# Fitting a minibinder to the E9imm peptide

The surface this binder covers on the E9imm peptide, from Streptomycetaceae, is built from helices and the loops beside them. It is rich in aspartate and glutamate, with leucines, a tyrosine and a tryptophan set among the charges.

Target sequence: MRGDASAGTDRRMGRGEALALVRRLLDDTGDTGEAEADEILDALKRGLGCPHISDYVYWPLPGSDPTPEEIVDRALAYRPIAL

The 67-residue minibinder starts as: NNFLNIAALSRQEKLRYIAIFYRIVATLERMLQTPEVQGDPDLEDKVHLEIKRYKRRIYRLEKALAQ

This is the structural model for those sequences.
Amino acid sequence: MRGDASAGTDRRMGRGEALALVRRLLDDTGDTGEAEADEILDALKRGLGCPHISDYVYWPLPGSDPTPEEIVDRALAYRPIAL
Amino acid sequence: NNFLNIAALSRQEKLRYIAIFYRIVATLERMLQTPEVQGDPDLEDKVHLEIKRYKRRIYRLEKALAQ
């Protein structure tokens, strides 16, 4: 019996859903209040497996202005286990 | 709650809030390194939440200055 390889990955957020949520966070119309932004960031953190997502959105490298695509791709590349 | 009305702030007021909020973020990040916070998961979560909120406020102020 092979080990259970599918359990955690089946619950991951898809790239399209993550992009929509990041675009919601970056929407400069001011409609997203702090409580809604907190919920979206928490969903992204859990769905992408990336505890740093809020920093990728709001605290990027100086001089960068990352697109939603760049933010999501950076979060998807995050690896918590280091050698 | 829309506590900070960014549109009503002058350029100088925005710069002042940014400087203050950077100091607050730095203090909160130092708190995460203390044994008191590291030993208390509920407090650690609250400090992380405050860091996220202040970083978002800084981001919004900086975007408004760039407009």
């Amino acid at each position: 019996m092979r080990g259970d390889a599918s359990a955690g990955t089946d619950r991951r957020m898809g790239r399209g859903e993550a992009l929509a949520l990041v675009r919601r966070l970056l929407d400069d119309t001011g409609d997203t209040g702090e409580a809604e932004a907190d919920e979206i960031l928490d969903a992204l953190k859990r769905g992408l497996g990336c505890p740093h997502i809020s920093d990728y959105v709001y605290w990027p490298l100086p001089g960068s202005d990352p697109t939603p695509e760049e933010i999501v791709d950076r979060a998807l590349a995050y690896r918590p286990i280091a050698l | 709650n829309n506590f900070l009305n960014i549109a009503a702030l002058s350029r100088q007021e925005k710069l002042r809030y940014i400087a203050i909020f950077y100091r607050i973020v730095a203090t909160l990040e130092r708190m995460l390194q203390t044994p008191e916070v590291q030993g208390d998961p509920d407090l650690e979560d609250k400090v992380h939440l405050e860091i996220k909120r202040y970083k978002r406020r800084i981001y919004r102020l900086e975007k408004a200055l760039a407009q």

Every structure and binding change described here is computed, not measured.

The starting binder works mostly through its third helix. Its Arg53, Lys55, Arg57 and Lys63 form salt bridges with the target's Asp38, Asp55, Glu34 and Asp65, respectively, while its Lys52, Arg56 and Tyr59 rest against the surface. Binder Ile58 and, from the first helix, Tyr22 both touch target Trp59. Each variant is made from, and compared with, the best design so far, called the working design.

## R56M/Y59F

As far as binding the target goes, R56M/Y59F is predicted to be beneficial. Binder Met56 keeps the arginine's contacts with target Ala37 and Tyr58 and adds Glu34. Binder Phe59 sits against target Leu26 and Tyr58, as the tyrosine does, and binder Arg60 gains a hydrogen bond to the backbone of target Thr32.

Less polar side chains may suit this hydrophobic patch, though neither mutation can be credited alone. This variant becomes the working design.

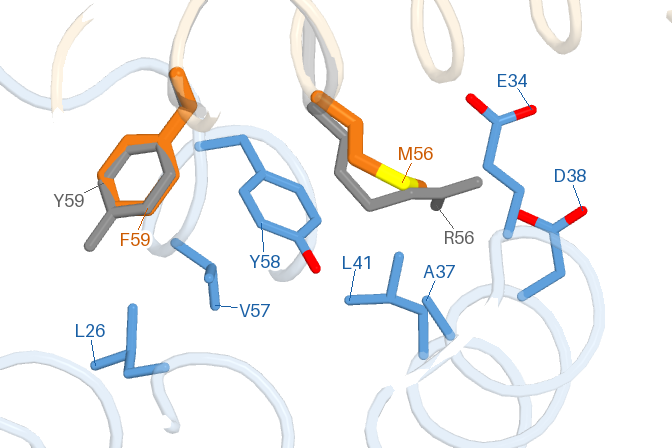
R56M/Y59F near target Leu26, Glu34, Ala37 and Tyr58, with old side chains gray, new ones orange and target residues blue. Dashes in these pictures mark polar contacts in a single prediction; only those that persist from model to model count as bonds in the text.

## K55R

K55R seems to diminish predicted affinity sharply. Binder Lys55 pairs with target Asp55 and lies against Trp59. With arginine, the binder adopts a different pose in which this residue touches target Glu34 instead. Positive charge alone is apparently not enough here.

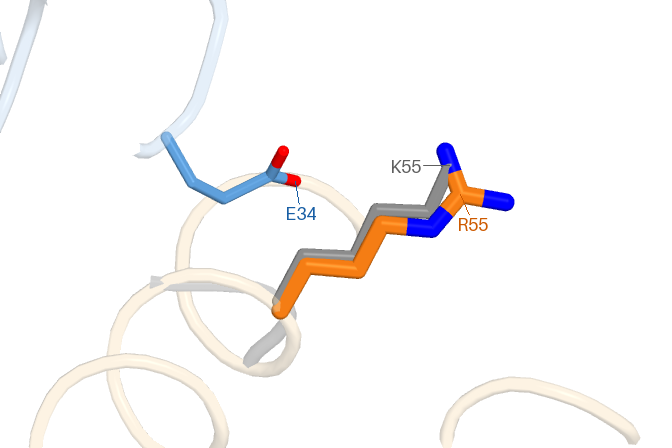
K55R beside target Glu34, with the old binder laid onto the new pose.

## R53Y/M56Y

The R53Y/M56Y variant is predicted to bind far less tightly than the working design. Binder Arg53 normally forms salt bridges with target Glu34 and Asp38, which tyrosine cannot do, and a ring may fit poorly in place of the flexible Met56. The variant's placement is uncertain, so both explanations are inferences.

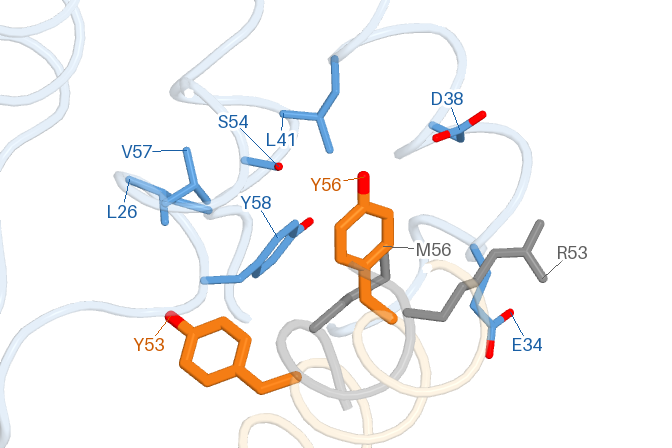
R53Y/M56Y among target Leu26, Glu34, Asp38 and Tyr58.

## L49A/F59I

For predicted binding, L49A/F59I is highly detrimental, and no reliable pose emerges. Binder Leu49 only grazes target Asp38, whereas Phe59 leans on target Leu26 and Tyr58. Losing the ring is the likelier cause, though the two mutations are not separated.

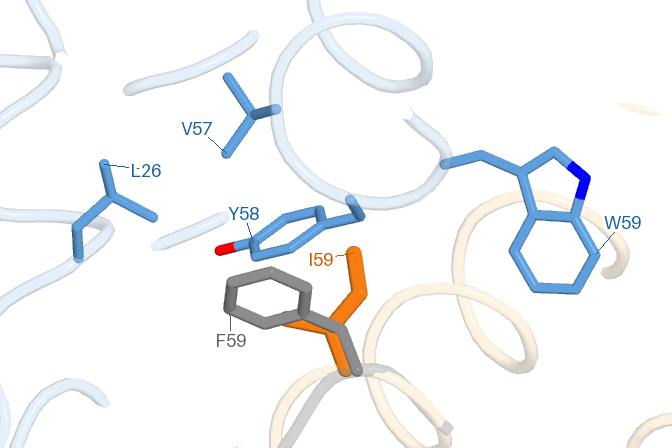
F59I overlaid on the earlier pose, near target Leu26, Val57 and Tyr58.

## K55L

K55L appears to weaken computed affinity greatly, leaving the binder without a convincing placement. Leucine could in principle offer a greasy surface to target Trp59, but it cannot replace the lysine's salt bridge to target Asp55.

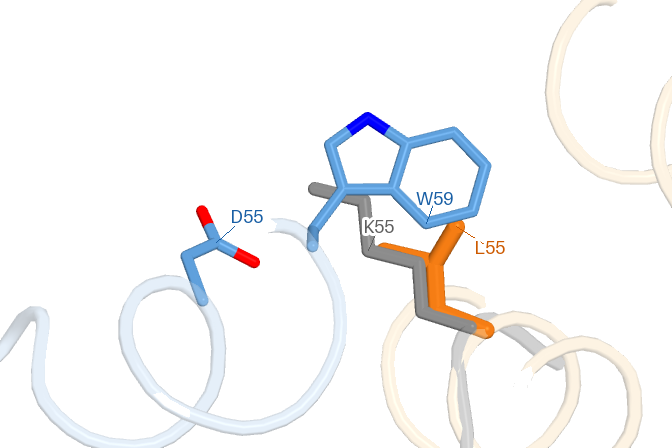
K55L on the earlier pose, beside target Asp55 and Trp59.

## F3R/R53N

The modelled complex with F3R/R53N is much weaker than that of the working design. Binder Phe3 touches target Glu34, but Arg3 finds no lasting partner. Binder Asn53 merely brushes target Asp38, giving up the arginine's salt bridges, and binder Lys52 comes off target Ser54. Either mutation could contribute.

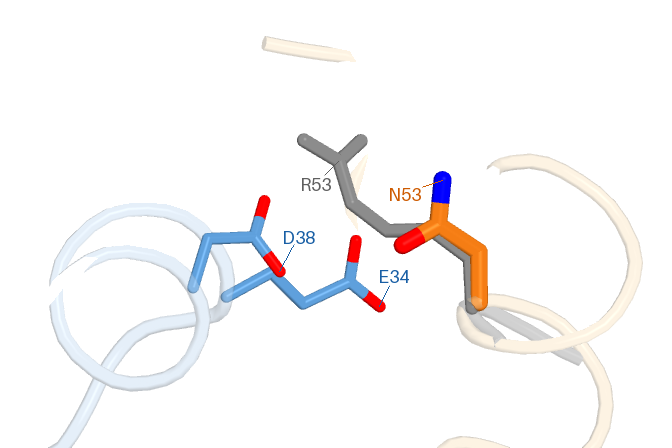
R53N beside target Glu34 and Asp38.

## R53H/K55W

Where binding is concerned, R53H/K55W is expected to be very harmful. The original side chains pair with target Glu34, Asp38 and Asp55. A mostly neutral histidine and a bulky tryptophan are probably poor partners for those acids, although the new pose is too uncertain to inspect.

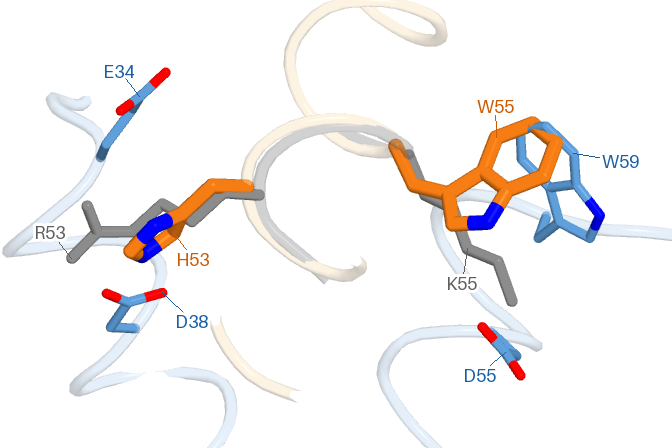
R53H/K55W on the earlier pose, with target Glu34, Asp38, Asp55 and Trp59.

## R53G/F59M

R53G/F59M seems to cut predicted affinity steeply, and yields no dependable structure. Glycine removes the side chain that reaches target Glu34 and Asp38, while methionine replaces the flat ring against target Leu26 and Tyr58. Both losses may matter.

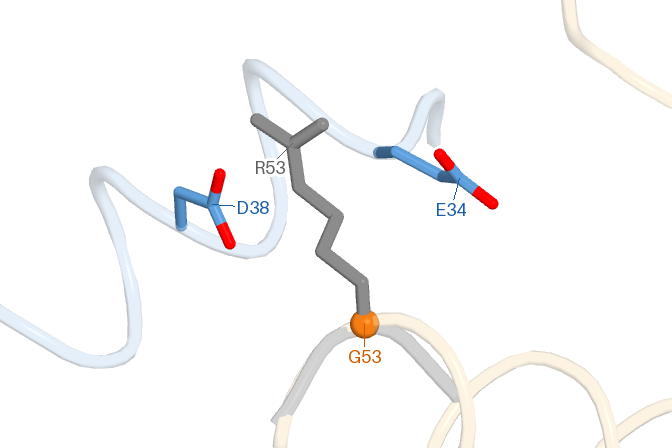
R53G overlaid on the earlier pose, near target Glu34 and Asp38.

## F59D

The F59D variant is computed to hold the target far more loosely than the working design does. Its pose is unresolved, but the chemistry suggests a reason: aspartate removes the ring that covers target Leu26 and Tyr58 and brings a negative charge to an already acidic surface.

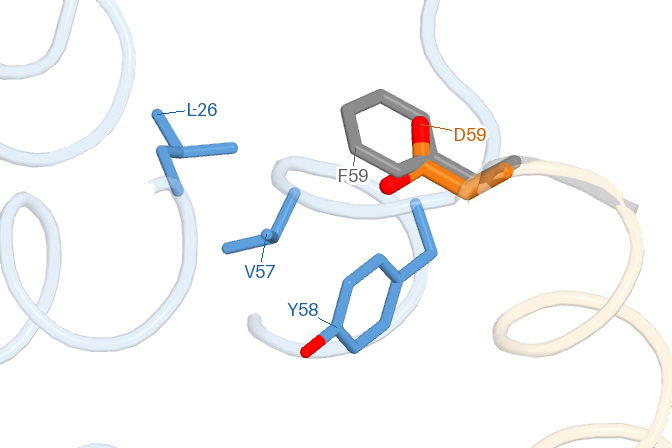
F59D on the earlier pose, facing target Leu26, Val57 and Tyr58.

## Y22M

In terms of predicted binding, Y22M is detrimental. Binder Tyr22 rests on target Trp59, whereas methionine makes no consistent contact. The pose shifts, and binder Arg53 loses its salt bridge to target Glu34. The ring may help hold the binder in register.

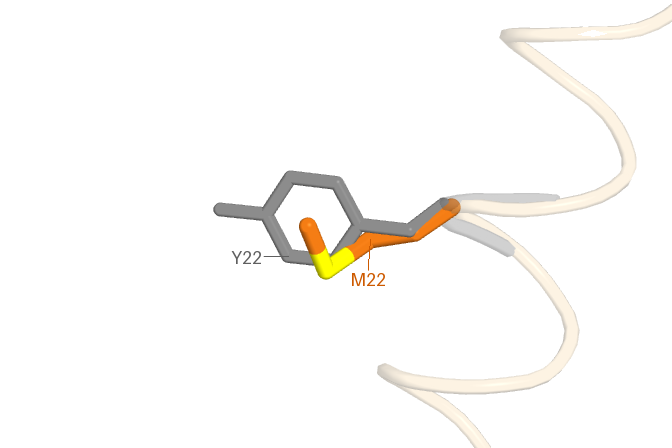
Y22M with the old binder laid onto the new pose and no target residue near enough to draw.

## R53Q/K55M

R53Q/K55M looks set to lower modelled affinity drastically, with no trustworthy pose. Both replacements are flexible and fairly long, but neutral. They cannot preserve the salt bridges to target Glu34, Asp38 and Asp55, which suggests that charge matters at one or both positions.

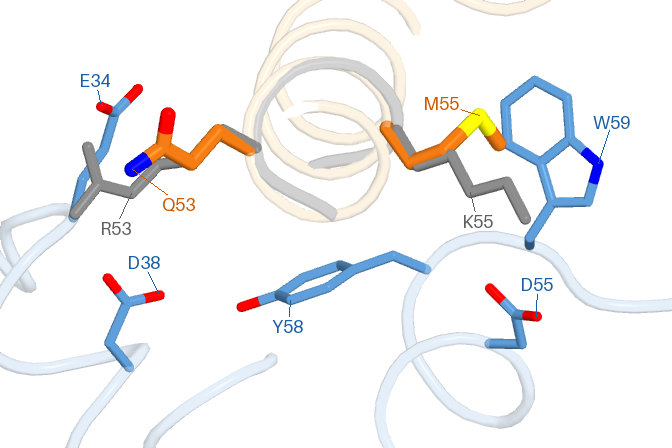
R53Q/K55M on the earlier pose, near target Glu34, Asp38, Asp55 and Trp59.

## K55R/F59Y

The K55R/F59Y complex is predicted to be far weaker than the working design's, and its geometry is unclear. The variant replaces the lysine at target Asp55 and restores a hydroxyl to the ring near target Leu26. Since K55R fares badly alone, it could account for the result.

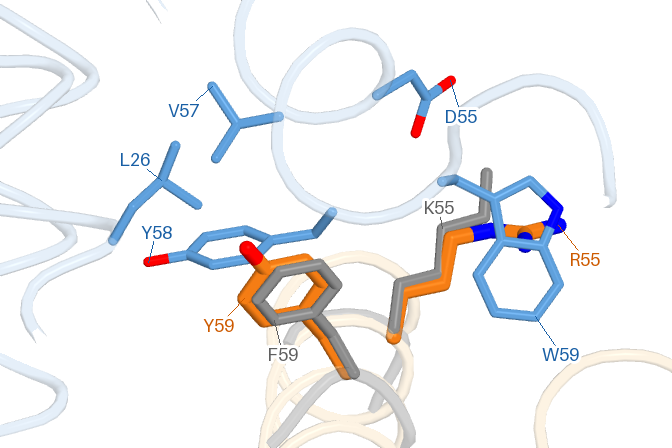
K55R/F59Y on the earlier pose, with target Leu26, Asp55, Tyr58 and Trp59.

## K52R

As far as binding goes, K52R is predicted to be strongly beneficial. Binder Lys52 pairs with target Asp38 and touches Leu41 and Ser54. Arginine keeps all of this and adds a salt bridge to target Asp42, plausibly because its broad guanidinium group can span both acids.

The binder's N-terminal loop also engages: Asn2 hydrogen-bonds to the backbone of target Gly30 and Glu34, and the backbone of binder Phe3 bonds to target Glu34. K52R joins R56M/Y59F in the working design.

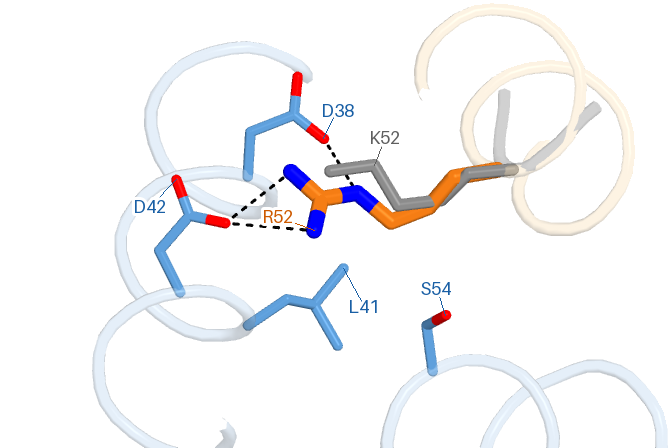
K52R among target Asp38, Leu41, Asp42 and Ser54.

## M56R/F59Y

M56R/F59Y, which restores two starting residues, seems to diminish predicted affinity. Binder Arg56 hydrogen-bonds to target Tyr58 and the Thr32 backbone, binder Tyr59 keeps the ring's contacts, and binder Lys63 gains a salt bridge to target Asp65. However, the pose shifts and the hydrogen bonds from binder Asn2 and Phe3 disappear. The new polar contacts apparently do not make up the difference.

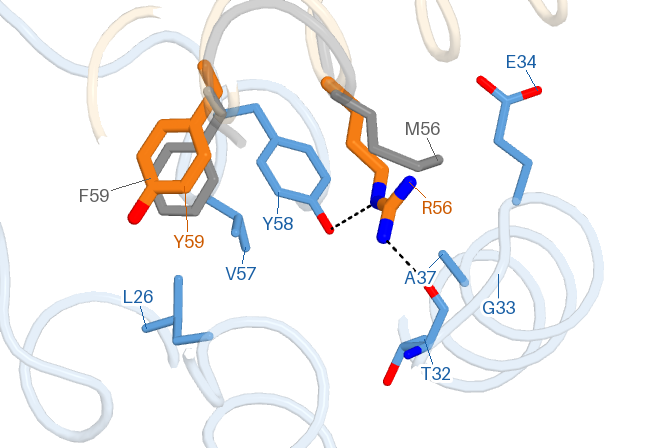
M56R/F59Y near target Leu26, Thr32, Ala37 and Tyr58.

## R53G

The R53G variant is expected to bind less tightly than the working design. Glycine forfeits the arginine's salt bridges to target Glu34 and Asp38, and the binder's N-terminal hydrogen bonds go too, although its Lys63 picks up target Asp28. The penalty is milder than for R53G/F59M, perhaps because the binder retains Phe59 or now has Arg52.

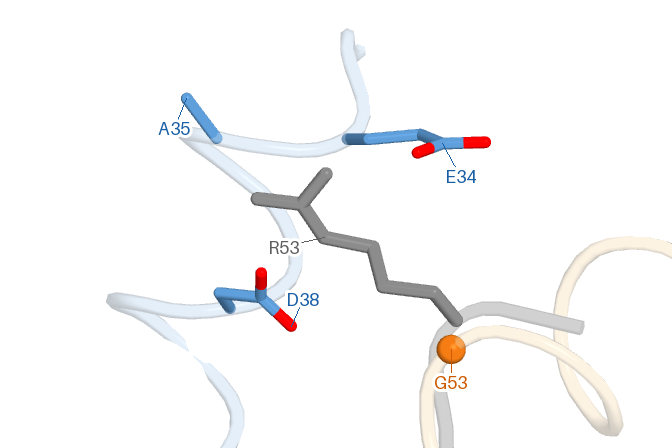
R53G beside target Glu34, Ala35 and Asp38.

## F59A

For computed binding, F59A is severely detrimental, and the binder finds no clear position. A methyl group probably covers too little of target Leu26 and Tyr58. Alanine adds no charge, so this points to the loss of the ring itself.

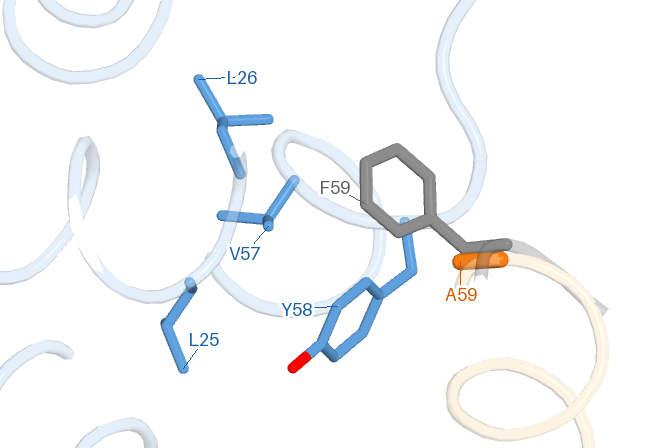
F59A on the earlier pose, near target Leu25, Leu26, Val57 and Tyr58.

## R52Y/K63N

R52Y/K63N appears to reduce predicted affinity greatly. Binder Arg52 bridges target Asp38 and Asp42, while binder Lys63 bonds to the backbone of target Leu26 and touches Asp27 and Thr29. Both positive charges are removed, but without a credible pose the damage is hard to apportion.

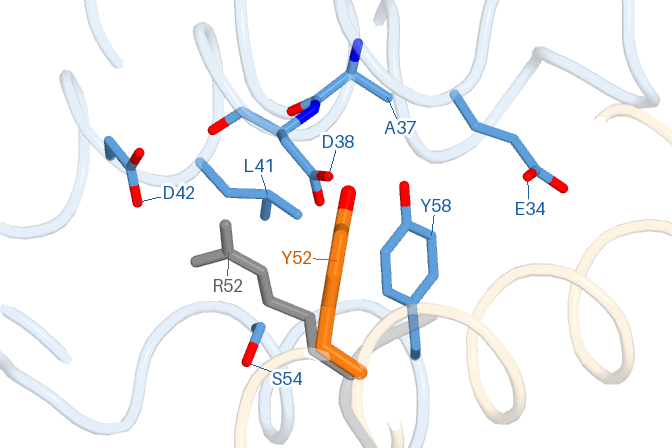
R52Y on the earlier pose, among target Asp38, Leu41, Asp42 and Ser54.

## Y22N

The Y22N variant is modelled as binding far less tightly than the working design, with no settled orientation. Small, polar asparagine is probably a poor substitute for the ring against target Trp59. Together with Y22M, this suggests a preference for an aromatic side chain.

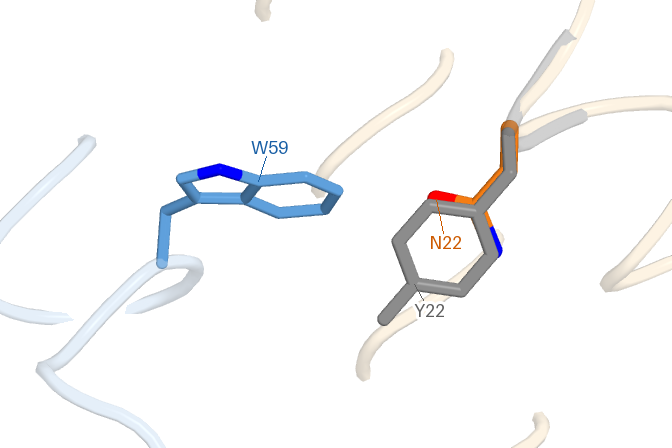
Y22N overlaid on the earlier pose, beside target Trp59.

## R52Y

On its own, R52Y is predicted to be very detrimental to binding. Tyrosine hydrogen-bonds to target Asp38 and touches Leu41, Ser54 and Tyr58, but the arginine's salt bridges are gone. Binder Phe3 also loses its backbone bond to target Glu34, and binder Arg53 no longer lies against target Glu34 and Asp38. Filling the space seems no substitute for pairing the charges.

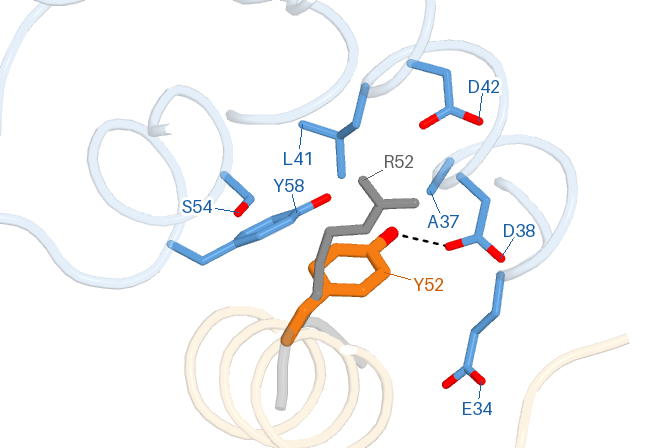
R52Y among target Asp38, Leu41, Asp42, Ser54 and Tyr58.

## The final design: K52R/R56M/Y59F

The best design overall carries K52R/R56M/Y59F. It is predicted to bind far better than the start, and its interface is modelled with confidence.

Final sequence: NNFLNIAALSRQEKLRYIAIFYRIVATLERMLQTPEVQGDPDLEDKVHLEIRRYKMRIFRLEKALAQ

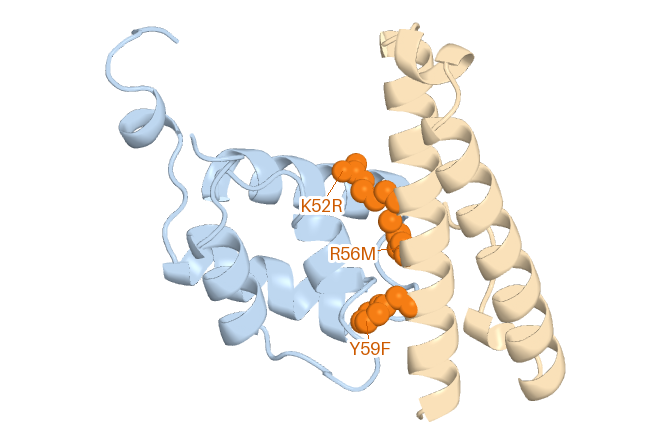
The final complex, with the target pale blue, the binder pale orange and side chains that differ from the start as orange spheres.

## What this target wants

The predictions favor a helix that presents particular positive side chains to the target's acids. Binder position 52 does best with arginine, reaching target Asp38 and Asp42, and position 53 with arginine, reaching target Glu34 and Asp38. Binder position 55 prefers lysine against target Asp55 and Trp59. The same lysine-to-arginine mutation thus has opposite predicted effects at 52 and 55.

Beside these charges, the predictions favor nonpolar packing: binder Met56 and Phe59, as a pair, over target Leu26, Ala37 and Tyr58, and binder Tyr22 against target Trp59. The binder's Asn2, Phe3, Arg57, Ile58, Arg60 and Lys63 complete the interface, though no variant tests them individually.

The changes to avoid, by these predictions, are removing the charge at binder positions 52, 53 or 55, placing arginine at 55, restoring Arg56 and Tyr59 together, and giving up the aromatic ring at 22 or 59.